The starting design is a 94-residue minibinder against a heavy-metal-associated domain-containing protein from Arenibacter.

Target sequence: MWAVAKIQHLKTDADRLKIIRNLNRILDIRVVDVDVLEGKLFFRYKNSFAFEQAKRELYRIGYPMITYTRSGEPNESTDQSYWT

Starting design: NKKYNMARFSLDKGNLVLAVPESKDKEARLLAEADKNGRIKEAGLVIFENGKSRLYSAKVDVKVDEKNAKKVMIKIMKKMLKEKGIKFDLKALQ

This is the structural model for those sequences.
């Protein structure tokens, strides 16, 4: 399954590297692209549990997921659980 | 420089990305992973348009190496755009 997400505070290559290191430690997550110019993260996830783990980890390290689109979903979703 | 009028390709640690802009507000981005044997088994196509994203996936079965990876990704993008019925101007690949 694929996801694209807009990430708060994603602005530099240092932010990109921190996100990659922390998310790729999650067993069922693979980061494929990080676009610092647009503040967007592109990753694969095996199941909904892994997706929620990625969301929590992003929040924990200071890069909250603002919005996201997942494969097979018609509309973009907003993550209100971690509003800052 | 990553500017909206220029296509971008990258291959890094088995991660493949092809980004092709049509305009400031419209871009096609193809994502894939090559496994240990250099095989791509699935691709994700993201269409960004006017601040909105649509995400498509397709099963593929192709082998890549450093020399052919960009050409293979271009072929996959063209095939997915046609199969999904997505109108997209690829002139930035020229």
């Amino acid at each position: 399954m694929w996801a694209v997400a807009k990430i708060q505070h994603l602005k530099t290559d240092a932010d990109r590297l921190k996100i990659i290191r922390n998310l790729n430690r999650i067993l069922d997550i693979r980061v494929v692209d990080v676009d610092v110019l647009e503040g967007k993260l592109f990753f694969r996830y095996k199941n909904s549990f892994a997706f929620e783990q990625a969301k929590r980890e992003l929040y924990r390290i200071g890069y909250p997921m603002i919005t996201y689109t997942r494969s097979g979903e018609p509309n973009e979703s907003t993550d209100q659980s971690y509003w800052t | 420089n990553k500017k909206y009028n220029m296509a971008r390709f990258s291959l890094d640690k088995g991660n493949l990305v092809l980004a092709v802009p049509e305009s400031k507000d419209k871009e096609a981005r193809l994502l894939a992973e090559a496994d240990k044997n250099g095989r791509i088994k699935e691709a994700g196509l993201v269409i960004f348009e006017n601040g909105k994203s649509r995400l498509y996936s397709a099963k593929v079965d192709v082998k890549v190496d450093e020399k052919n990876a960009k050409k293979v990704m271009i072929k996959i993008m063209k095939k997915m755009l046609k199969e999904k019925g997505i109108k997209f101007d690829l002139k930035a690949l020229q």

Every structure and binding outcome here is computed; none has been measured.

The binder lays its strands against a mostly β-stranded face of the target. Its Leu31, Val46 and Phe48 gather around target Phe42, while Leu31 and Leu55 both meet target Trp2. Salt bridges flank this hydrophobic patch: binder Arg29 pairs with target Asp33 and Asp35, binder Glu33 with target Arg30 and Arg44, and binder Glu42 with Arg44. Binder Asn15 hydrogen-bonds to the backbone of target Val31.

## Mutant 1: positions 15, 16, 44 and 48

Changing asparagine 15 to phenylalanine, leucine 16 to methionine, glycine 44 to leucine and phenylalanine 48 to aspartate is predicted to weaken binding sharply. No reliable complex emerges. Phe15 cannot supply asparagine's side-chain hydrogen bond, and Asp48 puts a charge where a ring lay against target Val4, Lys40 and Phe42, but the blame cannot be divided among four changes.

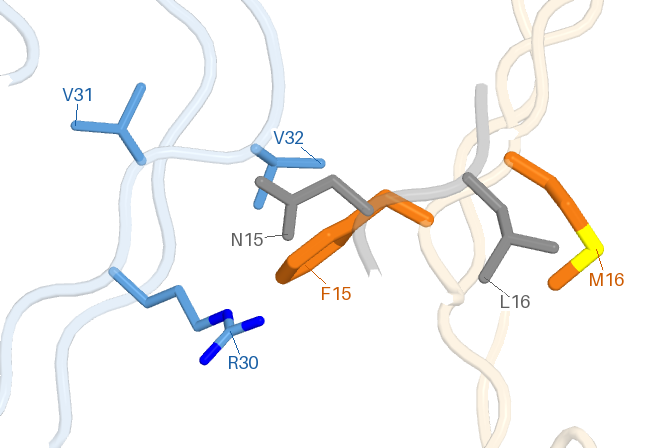
Asparagine 15 to phenylalanine and leucine 16 to methionine beside target Arg30, Val31 and Val32, with old side chains gray, new ones orange and target residues blue. These views use one predicted model apiece and draw its polar contacts as dashes; the description keeps to bonds found in a majority of the models.

## Mutant 2: position 13

Lysine 13 to proline, in a loop, is predicted to diminish binding. The lysine has no lasting target contact, the proline only grazes target Arg30, and binder Tyr4 loses a hydrogen bond to target Glu38. Proline's rigid backbone may suit this loop poorly.

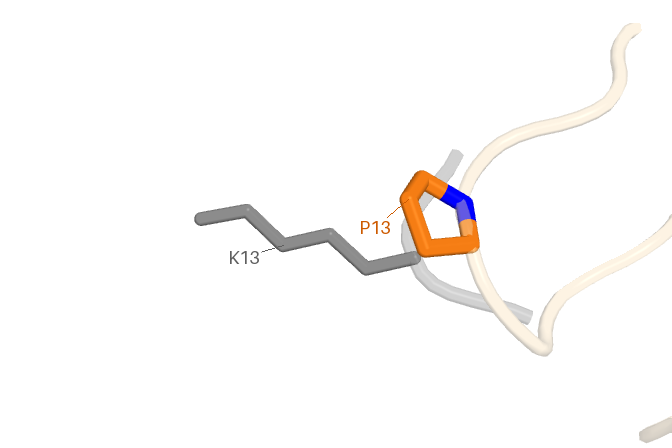
Lysine 13 to proline, with no target residue near enough to draw.

## Mutant 3: position 16

Leucine 16 to phenylalanine, in strand 2, is predicted to weaken binding. A faint contact with target Val32 disappears, as does the hydrogen bond from binder Tyr4. The larger ring gains nothing at the interface and may disturb the binder's own packing.

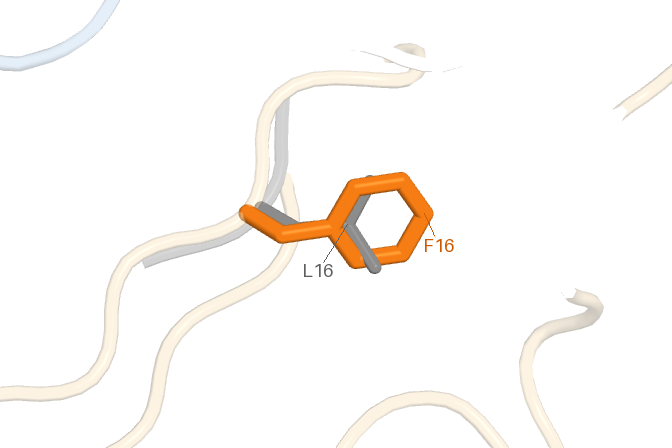
Leucine 16 to phenylalanine, with no target residue in drawing range.

## Mutant 4: position 15

With asparagine 15 to aspartate, binding is predicted to diminish. Aspartate stays against target Val32 and gains a salt bridge to Arg30, but gives up the hydrogen bond to the Val31 backbone. That bond, which an amide can donate and a carboxylate cannot, seems the more valuable.

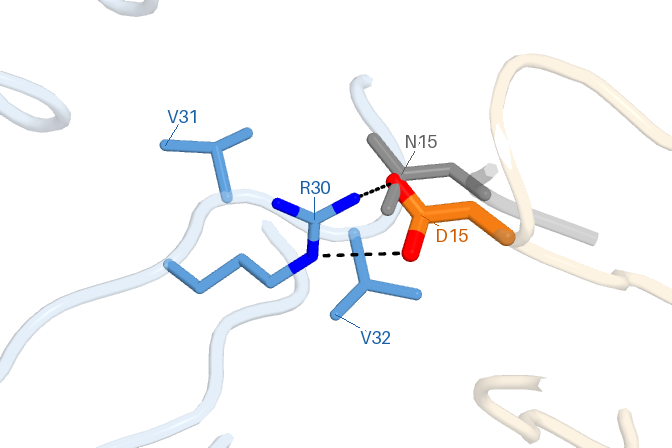
Asparagine 15 to aspartate beside target Arg30, Val31 and Val32.

## Mutant 5: positions 12, 17, 33 and 55

Together, aspartate 12 to glutamate, valine 17 to lysine, glutamate 33 to tyrosine and leucine 55 to histidine are predicted to weaken binding greatly. The mutant has no convincing placement on the target. Tyr33 cannot form glutamate's salt bridges, and His55 brings polarity to a leucine site touching target Trp2, Ala3 and Thr69 through Ser71. Either could contribute.

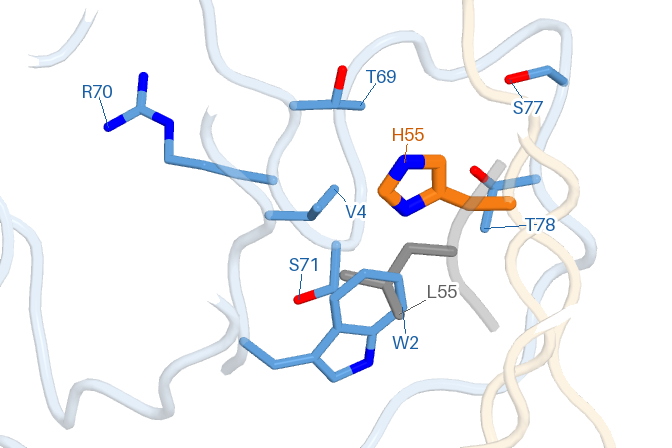
Leucine 55 to histidine among target Trp2, Val4, Thr69, Arg70, Ser71, Ser77 and Thr78.

## Mutant 6: position 53

Serine 53 to alanine, in strand 6, is predicted to strengthen binding, and this becomes the working design. Serine only brushes target Val4, Lys40 and Thr69. Alanine rests on target Trp83, which also forms a backbone hydrogen bond with binder Gly51. Shedding an unpaired hydroxyl may help. The Tyr4 hydrogen bond is lost here too, so its loss alone is unlikely to explain mutants 2 and 3.

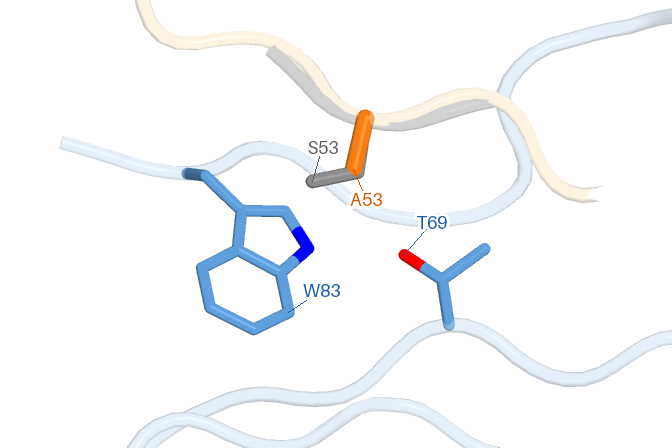
Serine 53 to alanine near target Thr69 and Trp83, with the old binder overlaid on the new pose.

## Mutant 7: position 44

Glycine 44 to serine is predicted to diminish binding severely, leaving no dependable complex. This strand 5 glycine just reaches target Trp2. Its lack of a side chain probably makes room for the indole ring, which would also fit the result with Leu44 in mutant 1.

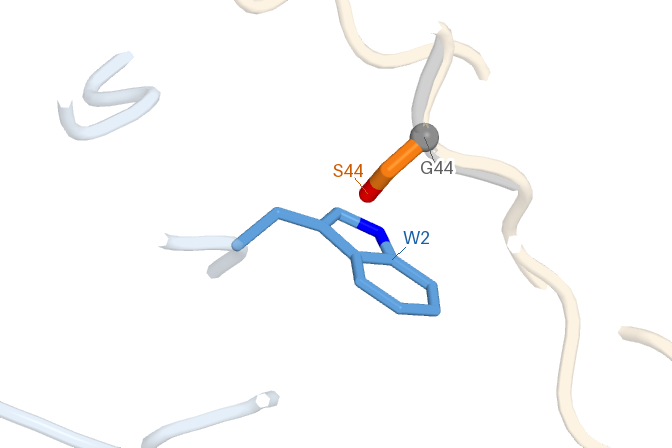
Glycine 44 to serine beside target Trp2, with the mutant overlaid on the earlier design's pose.

## Mutant 8: position 8

Arginine 8 to lysine, in strand 1, is predicted to leave binding about the same, so arginine stays. The shorter lysine drops a salt bridge to target Asp33. That bridge appears dispensable, perhaps because binder Arg29 pairs with the same aspartate.

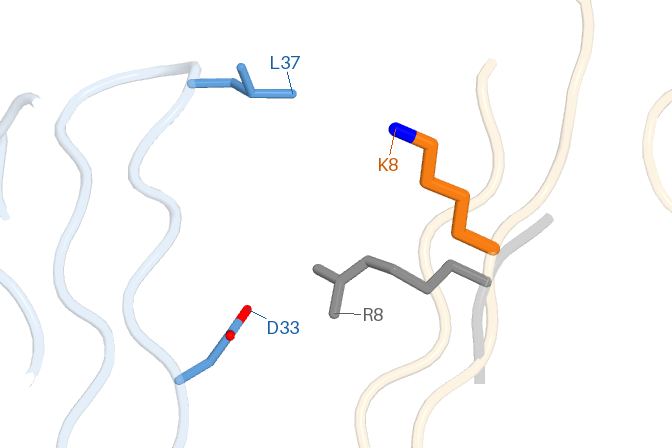
Arginine 8 to lysine near target Asp33 and Leu37.

## Mutant 9: positions 8, 48, 54 and 57

The combination of arginine 8 to threonine, phenylalanine 48 to valine, arginine 54 to lysine and serine 57 to aspartate is predicted to weaken binding. Val48 no longer reaches target Val4 or Phe42, the binder shifts, and its contacts with target Trp83 vanish. A new hydrogen bond from Asp57 to target Ser71 does not compensate. Lost hydrophobic packing is a plausible cause, though no change is isolated.

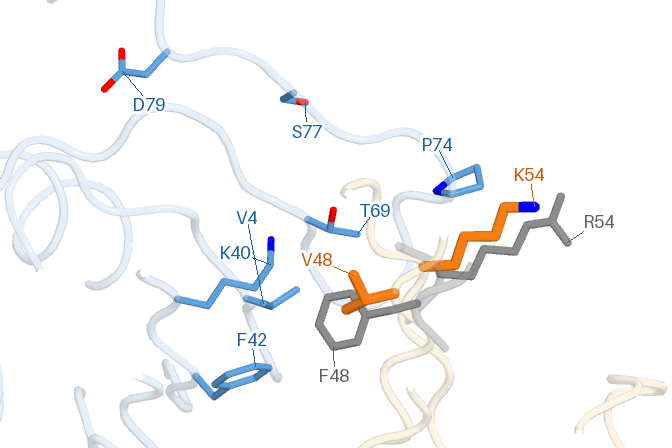
Phenylalanine 48 to valine and arginine 54 to lysine with target Val4, Lys40, Phe42, Thr69, Pro74, Ser77 and Asp79.

## Mutant 10: position 33

Glutamate 33 to glutamine, in strand 3, is predicted to boost binding and joins Ala53 in the working design. The salt bridge to target Arg44 becomes a hydrogen bond, and the glutamine nestles against Arg44 and Val32. Binder Glu42 gains a hydrogen bond to target Trp2, while Gly51 loses its bond to Trp83. A neutral amide may be easier to bury beside Val32 than a charge.

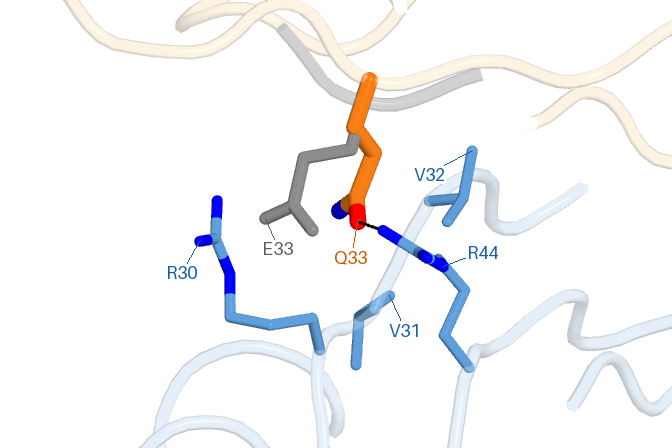
Glutamate 33 to glutamine with target Arg30, Val31, Val32 and Arg44.

## Mutant 11: position 52

Lysine 52 to glutamate, in strand 6, makes little difference to predicted binding and is set aside. Both side chains lean on target Tyr82, suggesting that this contact is indifferent to the sign of the charge.

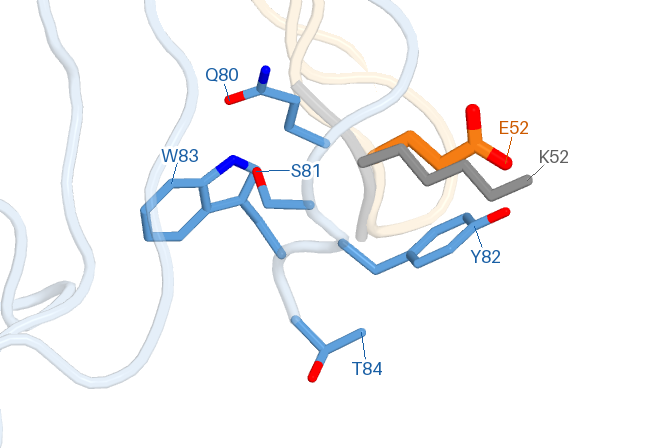
Lysine 52 to glutamate alongside target Gln80, Ser81, Tyr82, Trp83 and Thr84.

## Mutant 12: position 4

After tyrosine 4 to proline, predicted binding is essentially unchanged, and tyrosine is retained. This loop tyrosine has no persistent contact in the working design, and proline merely skims target Leu37. Binder Phe48 and Gly51 pick up contacts with target Trp83 without evident benefit.

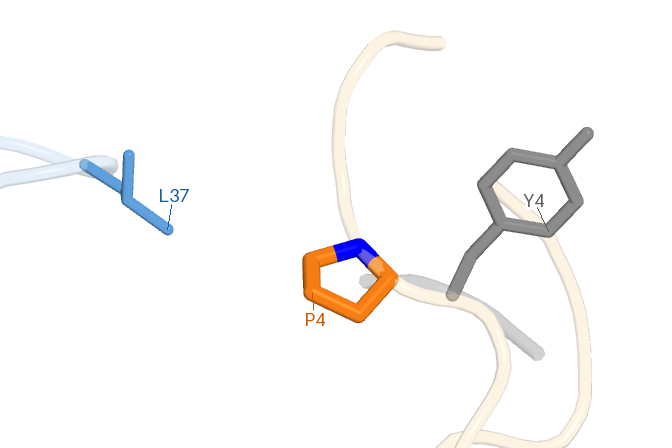
Tyrosine 4 to proline near target Leu37, with the old binder overlaid on the new pose.

## Mutant 13: positions 33, 53, 72 and 77

Glutamine 33 to glutamate, alanine 53 to serine, valine 72 to isoleucine and methionine 77 to leucine are together predicted to diminish binding. Glu33 regains salt bridges to target Arg30 and Arg44, but its Val32 contact goes, as does the hydrogen bond from binder Glu42 to target Trp2, and the binder shifts. Positions 72 and 77 lie in a helix, off the interface, so undoing the two earlier gains is the likelier cause.

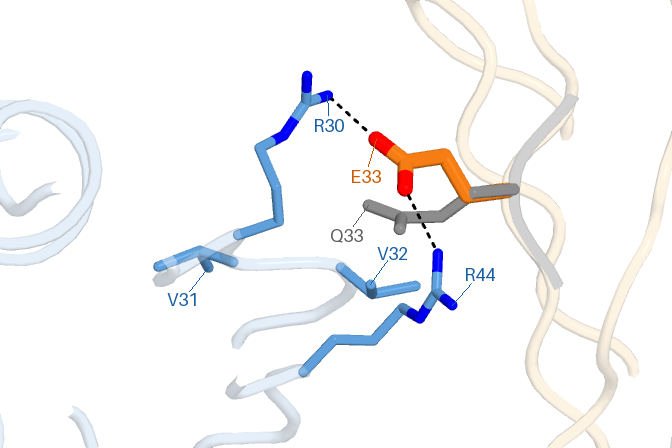
Glutamine 33 to glutamate with target Arg30, Val31, Val32 and Arg44.

## Mutant 14: position 31

Leucine 31 to phenylalanine, in strand 3, is predicted to weaken binding drastically. The ring meets the same target residues, Trp2, Val32 and Phe42, but binder Asn15 and Gln33 both lose their packing against Val32, and Gln33 also against Arg44. The extra bulk seems to prop the surfaces apart.

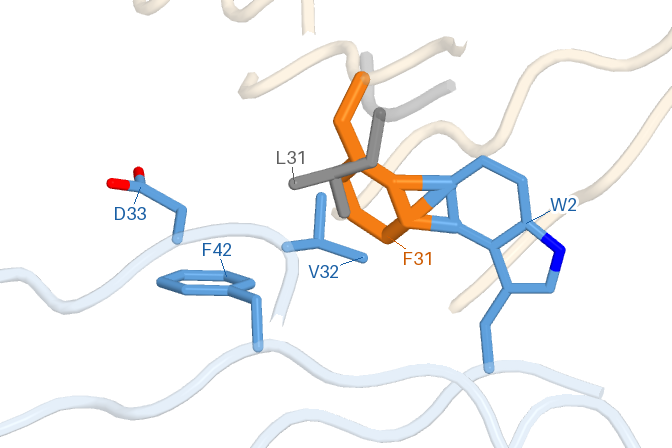
Leucine 31 to phenylalanine among target Trp2, Val32, Asp33 and Phe42.

## Mutant 15: position 44

Changing glycine 44 to tyrosine is predicted to diminish binding steeply. As with serine, no credible complex forms. Small and large replacements fare alike, suggesting that any side chain crowds target Trp2 or that the backbone needs glycine's flexibility.

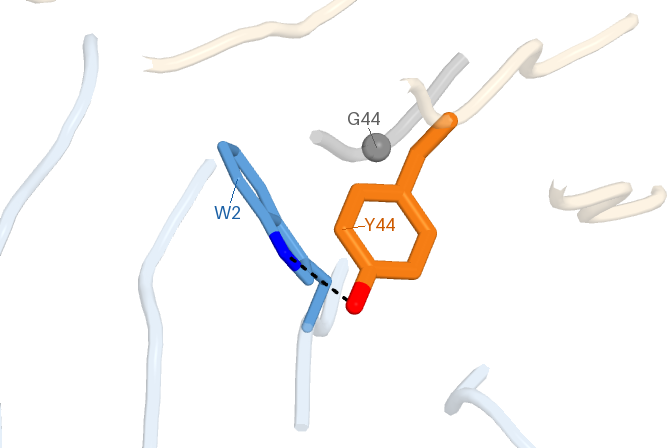
Glycine 44 to tyrosine beside target Trp2.

## Mutant 16: position 55

Leucine 55 to phenylalanine, in strand 6, is predicted to weaken binding. The ring keeps target Trp2, Ala3 and Ser71 and adds Val4, but lets go of Thr69 and Arg70 as the binder moves. Leucine's smaller, branched shape apparently fits this site better.

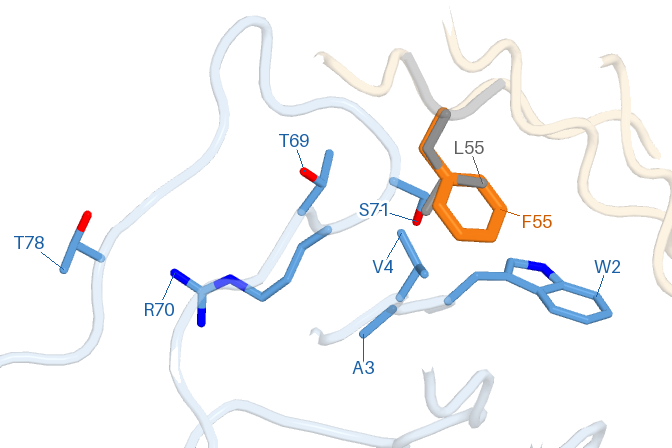
Leucine 55 to phenylalanine among target Trp2, Ala3, Val4, Thr69, Arg70, Ser71 and Thr78.

## Mutant 17: positions 23, 52, 53 and 57

Combining serine 23 to lysine, lysine 52 to glutamate, alanine 53 to asparagine and serine 57 to alanine is predicted to strengthen binding, and all four enter the working design. The binder resettles: Asn53 presses on target Val4, which alanine only grazed, and binder Arg29 lies closer against target Asp35. Binder Phe48 leaves target Val4 and Phe42, and Glu52 leaves Tyr82. Lys23 makes no stable contact, and Ala57 just brushes target Trp2. These exchanges do not clearly explain the gain, and no single change can be credited.

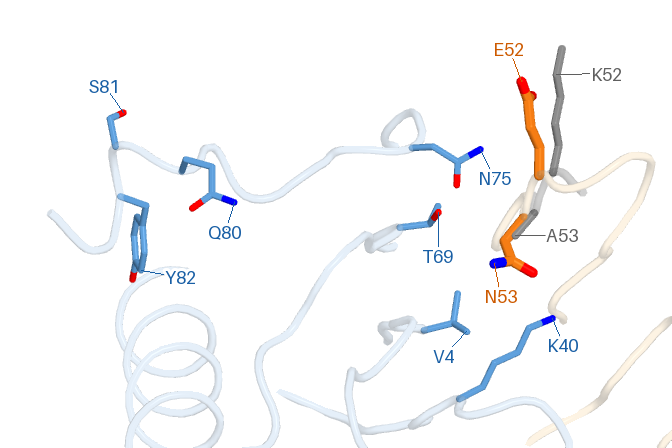
Alanine 53 to asparagine and lysine 52 to glutamate with target Val4, Lys40, Thr69, Asn75, Gln80, Ser81 and Tyr82.

## Mutant 18: position 42

Glutamate 42 to methionine, in strand 5, is predicted to diminish binding greatly. Methionine still lies against target Trp2 but loses both the hydrogen bond to it and the salt bridge to target Arg44. Packing alone seems unable to replace a carboxylate that links the two.

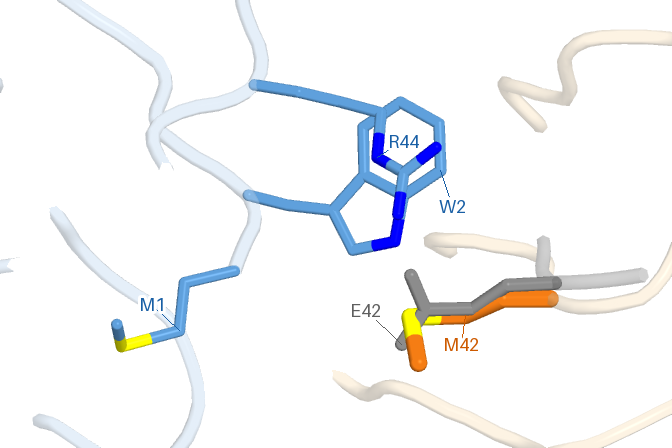
Glutamate 42 to methionine near target Met1, Trp2 and Arg44.

## The design and its target

The best design is mutant 17, which carries Lys23, Gln33, Glu52, Asn53 and Ala57. Its interface is modelled with confidence, and it is predicted to bind far more strongly than the starting design.

Final sequence: NKKYNMARFSLDKGNLVLAVPEKKDKEARLLAQADKNGRIKEAGLVIFENGENRLYAAKVDVKVDEKNAKKVMIKIMKKMLKEKGIKFDLKALQ

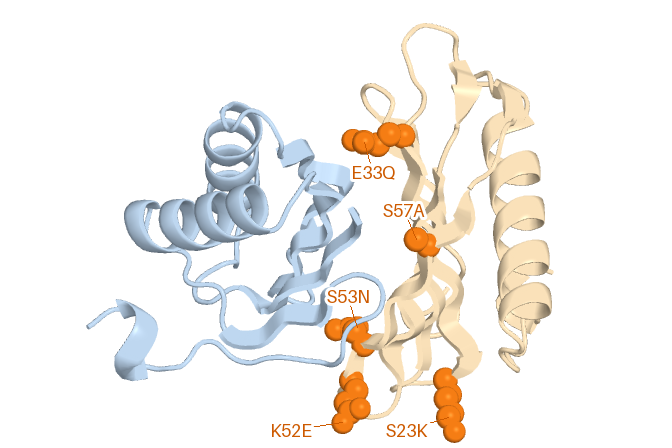
The final complex, with the target pale blue, the binder pale orange and side chains that differ from the start as orange spheres.

The predictions favor a close fit around target Trp2, Val32 and Phe42: leucine at binder positions 31 and 55, glycine at 44, and a carboxylate at 42 to link target Trp2 and Arg44. Neutral amides are preferred at 15, for the target's Val31 backbone, and at 33, for its Val32 and Arg44. Binder Val17, Arg29 and Val46 also line the interface but are never varied alone. At 53, alanine outperforms serine, while asparagine is supported only alongside its companion changes. Positions 4, 8 and 52 show some tolerance.

The predictions argue against phenylalanine at 16, 31 or 55, proline at 13, and any side chain at 44. They also discourage trading a well-placed amide for an acid just to gain a salt bridge to target Arg30.